Q: What chemical problem does this site pose?

A: The target, the Brassicaceae B3 domain-containing protein At5g54067, mixes positively charged lysines with small hydrophobic patches and glycine-bearing loops. A binder has to suit both charge and shape. Here the structures and all changes in binding are computed, not measured.

Q: The target sequence is: MNYNDPLEPAMIITKVLSKSDIVGNVVLPKAEVMSVLTRMNVNDQDLLNGVEVQVDDIMEDDLYTVTLKVSGIDKPKYYFGTGWSTMKHSLDLSEGDVLKLYWSHLDNKFVVLNFQYSVLPLMIPV

The starting nanobody is: QVQLVESGGGLVQAGGSLRLSCAASGFTFGALWVYWYRQAPGKEREWVAAIFSADGDTEYADSVKGRFTISRDNAKNTVYLQMNSLKPEDTAVYYCYVFDGDKYWGQGTQVTVSA

Co-folded model of the target and the binder:
Amino acid sequence: MNYNDPLEPAMIITKVLSKSDIVGNVVLPKAEVMSVLTRMNVNDQDLLNGVEVQVDDIMEDDLYTVTLKVSGIDKPKYYFGTGWSTMKHSLDLSEGDVLKLYWSHLDNKFVVLNFQYSVLPLMIPV
Amino acid sequence: QVQLVESGGGLVQAGGSLRLSCAASGFTFGALWVYWYRQAPGKEREWVAAIFSADGDTEYADSVKGRFTISRDNAKNTVYLQMNSLKPEDTAVYYCYVFDGDKYWGQGTQVTVSA
């Protein structure tokens, strides 16, 4: 990933961390996860078992491995399972903090957006 | 060994209240949808309510909205169904259910609502 290039907003997941996200598993916004899944080459069946993904904190030169999972059929919940506890403690995350993750499909990993960045402008269909 | 144990059923007059519990052993609810179903005599089992244990998000069948409340206590590995304004048509065996790749049912608890 070239960190100076503008980011695709459809590949950004933003979560304002709740108390339950901190004491347990973080639950990710469904619409944003579904948008990212279009570029991850995975499906809900893979996520039922769990898909290991890397999360890169380039500012601290730290790399985490977490499992992205889904639960439920009619109302699916997307969340990080294994690895989240390590990641949240290493990032010193608390209730009310904002977690922003960018999916880099070229590098096949998430990047923590804890640095200054720009996004591509919205395109109005012709 | 995974087990779900329902409790709290009984006999109650119409308009009354009961609180059902579903305690899990052999696993933690963690990040699972936990469901209540019920089955009246001679009828198919029907969904009543659900809660996602991680974030507490809930869903209800239309027939119980506003009367029933599902909740969880993750420290006790237990899910509750508070049933208020009970009607005779709520009479059924109530089952706790989870799906985590396999289907797990409790043995049920009887709720009987008298007119």

Numbering is sequential along each chain, and all edits are in the binder. How does the first round, p.Phe52Val/p.Ala54Glu/p.Glu59Asp, fare?

A: In CDR2, Phe52 packs against target Ser71, Lys77 and Tyr79, Ala54 grazes Ser20 and Val27, and Glu59 forms a salt bridge with Lys75. The predicted effect is strongly negative, with no reliable pose. Lost aromatic surface or a shorter acid could be responsible, but the edits cannot be separated.

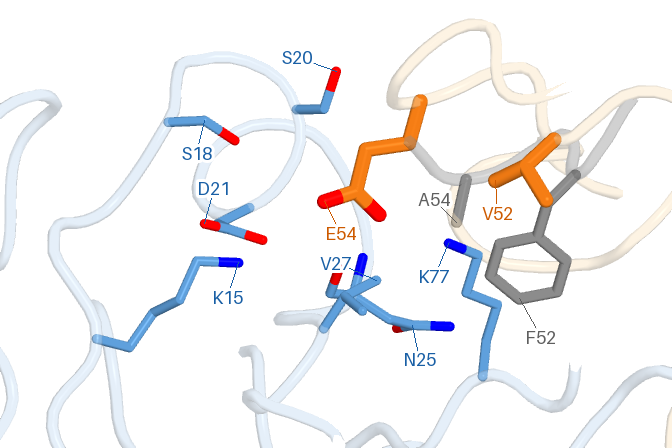
Close-up of p.Phe52Val/p.Ala54Glu near target Ser20, Val27 and Lys77, with old side chains gray, new ones orange and target residues blue. Only one of the repeated predictions is pictured each time, with dashes for its possible hydrogen bonds; the discussion ignores those that don't recur across predictions.

Q: What about p.Phe52Met alone?

A: This replaces the ring lying against target Ser71, Lys77 and Tyr79, and is predicted to diminish binding sharply. No convincing complex emerges. Methionine is hydrophobic but flexible, and may be a poor substitute for a flat face.

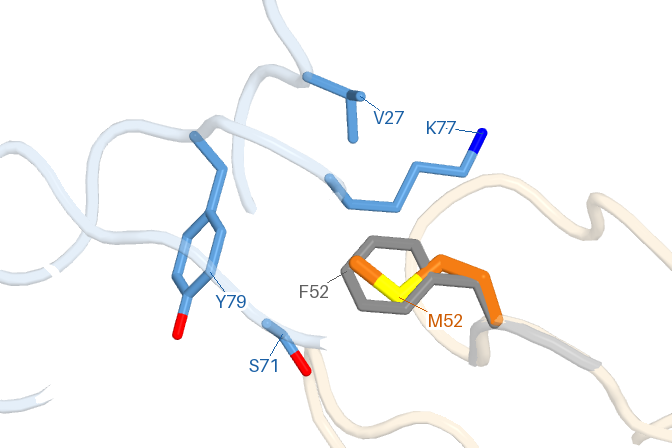
p.Phe52Met beside target Ser71, Lys77 and Tyr79.

Q: And p.Phe52Pro?

A: The same ring contacts are at stake, and the edit is predicted to be highly deleterious. The pose is unresolved. Proline offers less surface and may also distort the backbone.

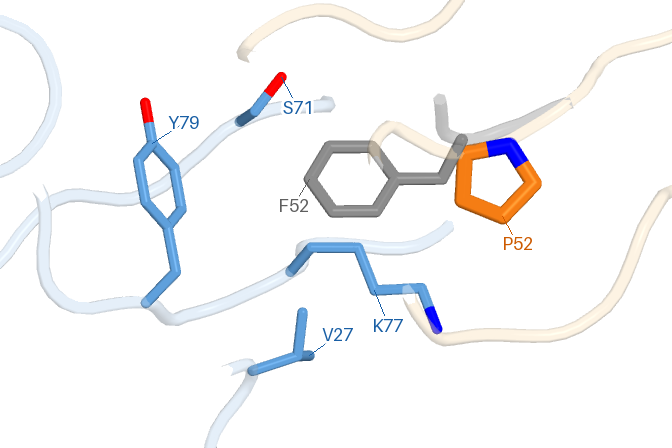
p.Phe52Pro with target Val27, Ser71, Lys77 and Tyr79.

Q: What does p.Ala31Ile do in CDR1?

A: Ala31 rests against target Tyr79. Binding is predicted to fall steeply, and the variant has no dependable placement. A branched side chain may crowd a space suited to a methyl group.

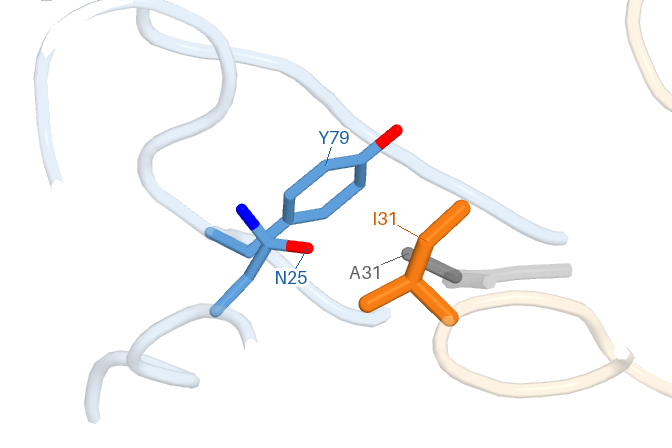
p.Ala31Ile near target Asn25 and Tyr79.

Q: How about p.Gly30Tyr/p.Ala31Gly/p.Ala54Gly?

A: Gly30 has no consistent contact, Ala31 meets target Tyr79, and Ala54 brushes Ser20 and Val27. Together the edits have a large negative predicted effect, leaving the pose uncertain. New glycines might loosen the loops, though the tyrosine could also contribute.

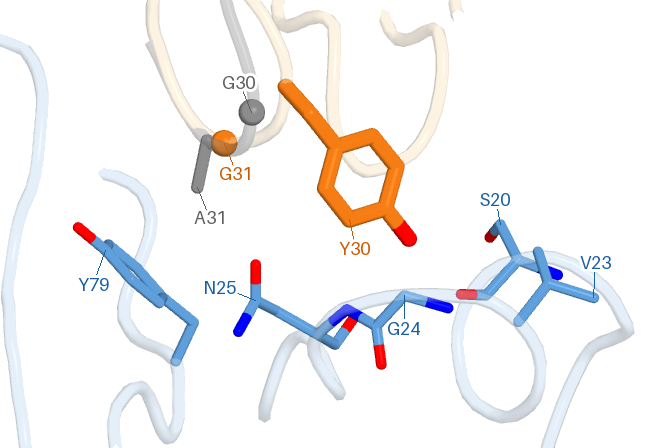
p.Gly30Tyr/p.Ala31Gly near target Gly24, Asn25 and Tyr79.

Q: And p.Ala31Ile/p.Trp33Gln/p.Phe52Trp?

A: Alongside the contacts of Ala31 and Phe52, this alters Trp33, which covers target Gly72, Lys75 and Lys77 and hydrogen-bonds to the Lys75 backbone. The set is predicted to be very deleterious, without a credible pose. Since p.Ala31Ile is damaging alone, little can be inferred about the other edits.

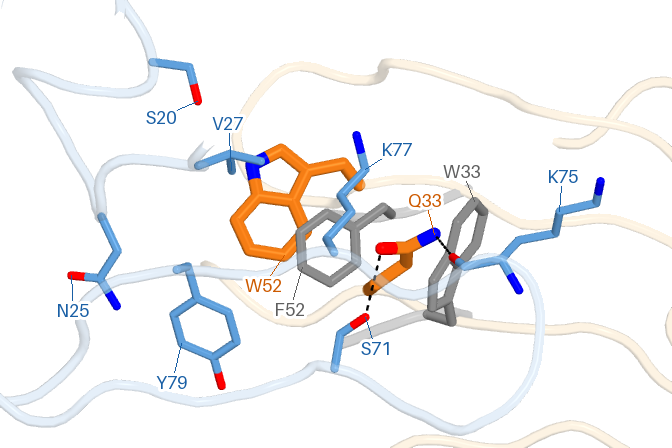
p.Trp33Gln/p.Phe52Trp among target Ser71, Lys75, Lys77 and Tyr79.

Q: What follows from p.Trp33Tyr/p.Ala54Asn/p.Asp55Glu?

A: Trp33 lies on the target's Lys75 loop, Ala54 makes glancing contact, and Asp55 touches Val27 while pairing with Lys77. Predicted binding drops greatly, and no arrangement is trustworthy. Tyrosine may not reproduce the indole's hydrogen bond, but either CDR2 edit could matter too.

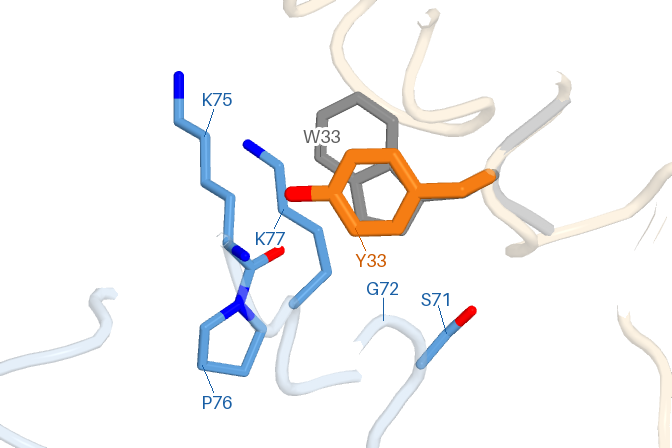
p.Trp33Tyr beside target Gly72, Lys75 and Lys77.

Q: How does p.Phe52Leu compare?

A: Again the ring against target Ser71, Lys77 and Tyr79 is replaced. The predicted effect is heavily negative, with no settled pose. Taken with methionine and proline, this suggests that the position needs aromatic shape as well as hydrophobicity.

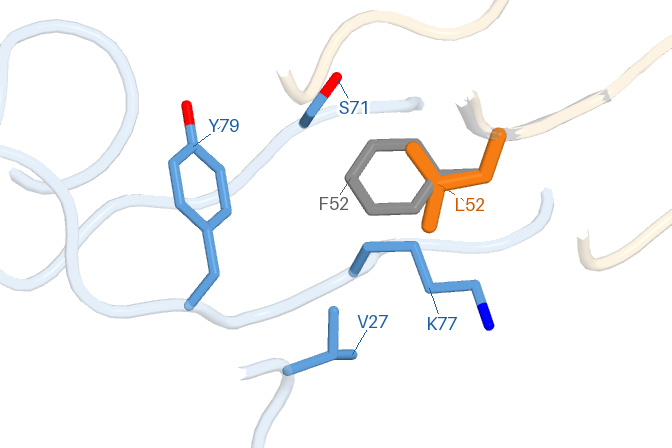
p.Phe52Leu facing target Ser71, Lys77 and Tyr79.

Q: What about p.Leu32Ile?

A: Leu32, in CDR1, only skims target Ser71. The edit is predicted to be beneficial, and replaces the starting sequence as the best design so far. Ile32 skims the same residue, so contacts do not explain the gain.

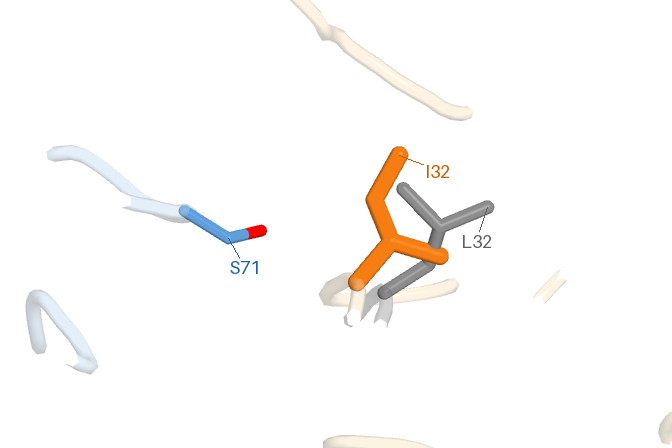
p.Leu32Ile near target Ser71.

Q: On that background, what does p.Asp57Glu do?

A: Asp57, in CDR2, forms salt bridges with target Lys75 and Lys77 and packs against the latter. The edit is predicted to diminish binding and is set aside. Glu57 keeps both bridges and adds packing against Lys75, so the contacts leave the decline unexplained.

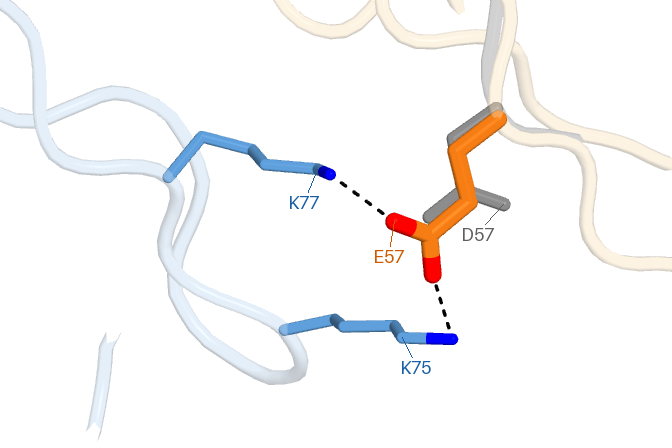
p.Asp57Glu with target Lys75 and Lys77.

Q: And p.Gly30Phe/p.Asp57Glu/p.Phe99Gln?

A: In the best design so far, Gly30 grazes target Asn25, Asp57 pairs with both lysines, and Phe99 in CDR3 leans on Leu48. The combination is predicted to boost binding, and all three edits carry forward.

Phe30 now packs against target Gly24, Glu57 bridges only to Lys77, and Gln99 lightly touches Leu48. Binder Asp100 gains a salt bridge to target Lys69, and binder Gly101 a backbone-to-backbone hydrogen bond with Leu48. Meanwhile, Ala31 loses its packing on target Asn25 and its backbone hydrogen bond to Tyr79, and Phe52 leaves Tyr79. The binder may shift to engage CDR3 better, but no single edit can take the credit.

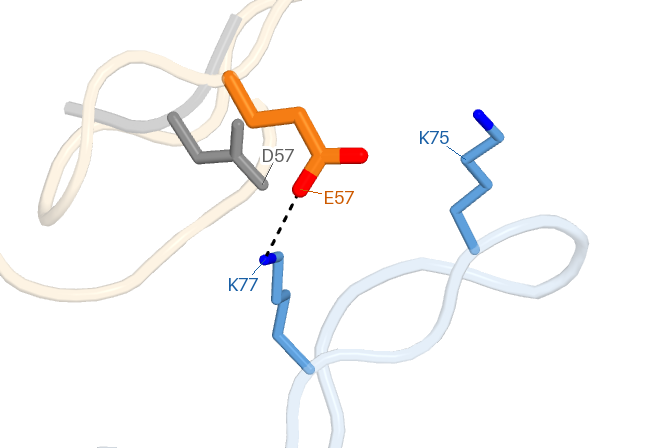
The p.Asp57Glu edit of this combination, beside target Lys75 and Lys77.

Q: What happens with p.Gly101Phe?

A: Gly101 makes that backbone bond with target Leu48. The predicted effect is severely negative, and the binder cannot be placed reliably. A bulky ring may prevent the backbones from approaching.

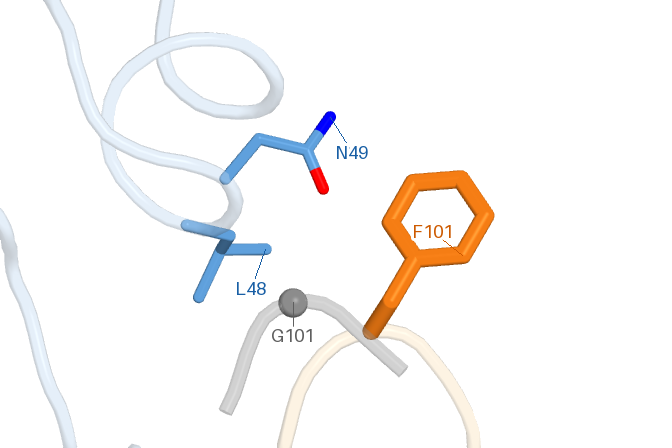
p.Gly101Phe near target Leu48 and Asn49.

Q: And p.Trp33Phe?

A: Trp33 now packs across target Ser71, Gly72, Lys75 and Lys77, with hydrogen bonds to Ser71 and Lys75. Its replacement is predicted to diminish binding greatly, giving no clear pose. Phenylalanine is smaller and lacks the indole NH, so both coverage and hydrogen bonding probably suffer.

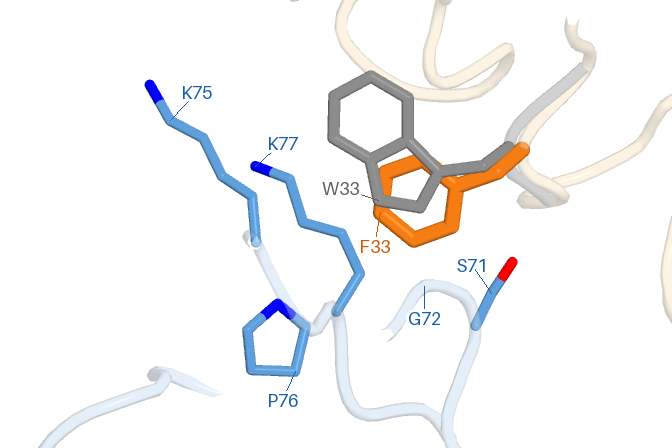
p.Trp33Phe against target Ser71, Gly72, Lys75 and Lys77.

Q: What about p.Val34Met?

A: Val34, in CDR1, has no persistent contact with the target. The predicted effect is positive, making this the best design so far. Met34 has no such contact either, so any benefit is presumably indirect, perhaps through internal packing that supports Trp33.

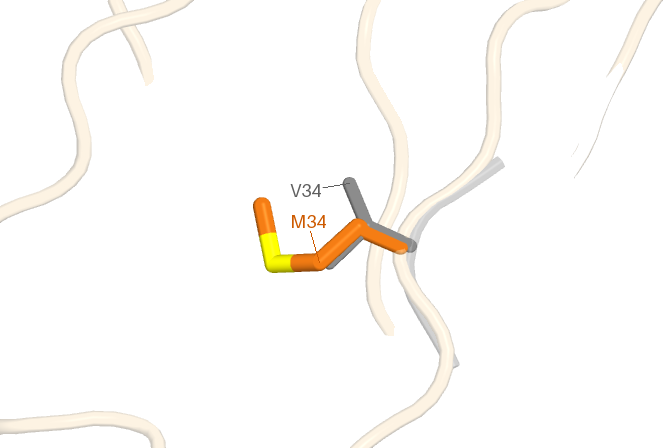
p.Val34Met, with no target residue close enough to be drawn.

Q: How does p.Gln99Glu fare?

A: Gln99 sits against target Leu48 in this design. The edit is predicted to be strongly deleterious, and no firm pose results. Phenylalanine and glutamine are both accommodated here, which suggests that the trouble is a charge beside a hydrophobic surface.

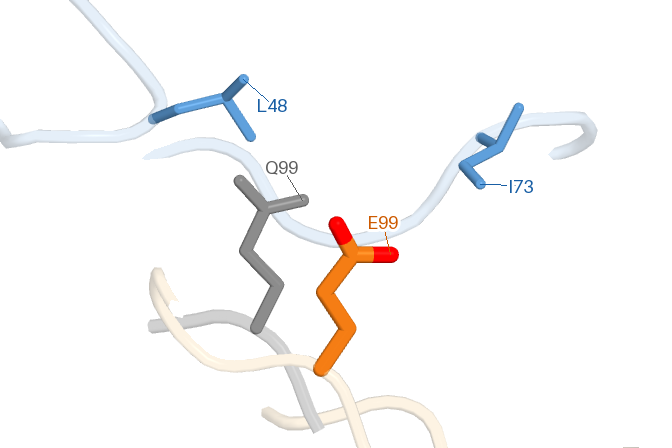
p.Gln99Glu near target Leu48 and Ile73.

Q: And p.Gly101Arg?

A: Gly101 still bonds to the backbone of target Leu48. A large loss of binding is predicted, with the pose undetermined. Arginine and phenylalanine differ chemically yet fare alike, pointing to a need for glycine's small size or backbone freedom.

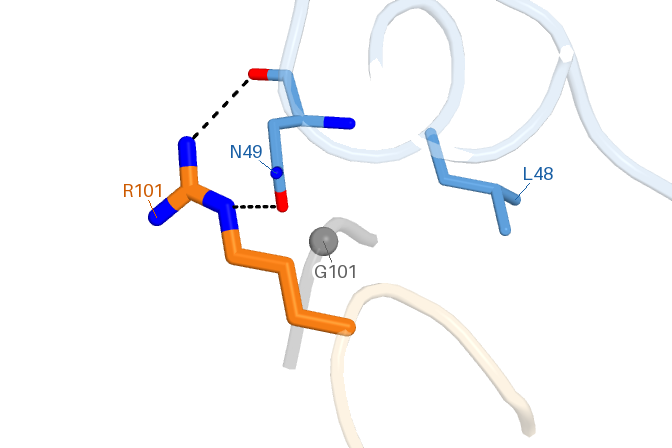
p.Gly101Arg beside target Leu48 and Asn49.

Q: What does p.Tyr35Ile do?

A: Tyr35, in CDR1, just reaches target Gly72. The predicted effect is markedly negative, with no well-defined complex. So light a contact hardly explains this; the ring may instead brace neighbouring binder residues.

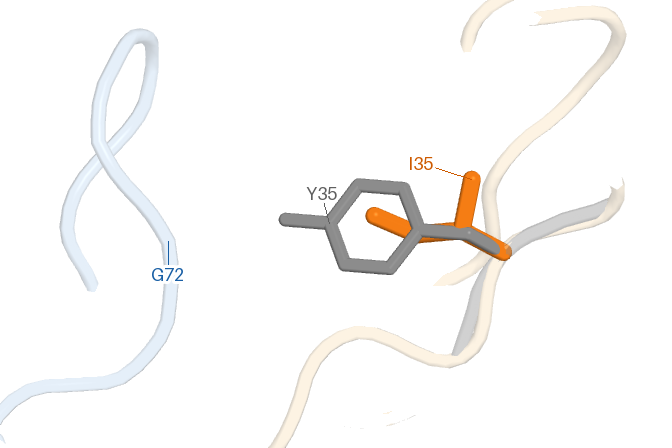
p.Tyr35Ile near target Gly72.

Q: Which design is best overall?

A: The one carrying p.Gly30Phe/p.Leu32Ile/p.Val34Met/p.Asp57Glu/p.Phe99Gln. It is predicted to bind far better than the start, though confidence in its interface is moderate. Its sequence is: QVQLVESGGGLVQAGGSLRLSCAASGFTFFAIWMYWYRQAPGKEREWVAAIFSADGETEYADSVKGRFTISRDNAKNTVYLQMNSLKPEDTAVYYCYVQDGDKYWGQGTQVTVSA

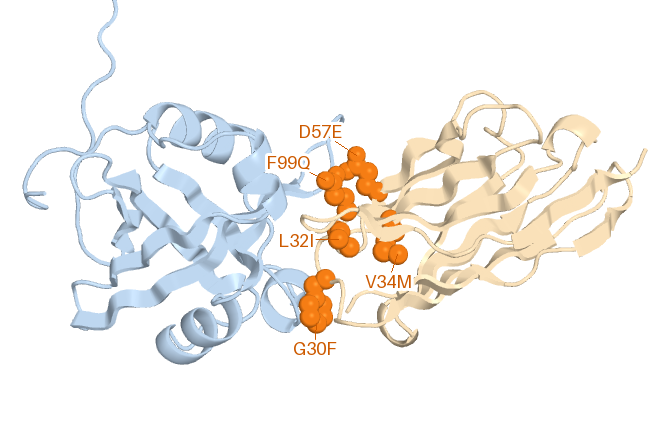
The whole final complex, with the target pale blue, the binder pale orange and side chains that differ from the start as orange spheres.

Q: What does this target want from a binder?

A: The predictions favor an aromatic centre flanked by acids. Binder Trp33 covers target Ser71, Gly72, Lys75 and Lys77 and supplies hydrogen bonds, while Phe52 finally packs against Val27 and Lys77. Binder Asp55, Glu57 and Glu59 pair with target Lys75 and Lys77, and Asp100 with Lys69, although glutamate at 57 is favored only in combination.

At the edges, the favored binder has small Ala31 against target Tyr79, Phe30 over Gly24 and Asn25, and uncharged Gln99 and compact Gly101 at Leu48. Ile32, Met34 and Tyr35 appear to help indirectly.

The predictions argue against aliphatic residues at binder position 52, a smaller ring at 33, bulk at 31 or 101, negative charge at 99 and isoleucine at 35.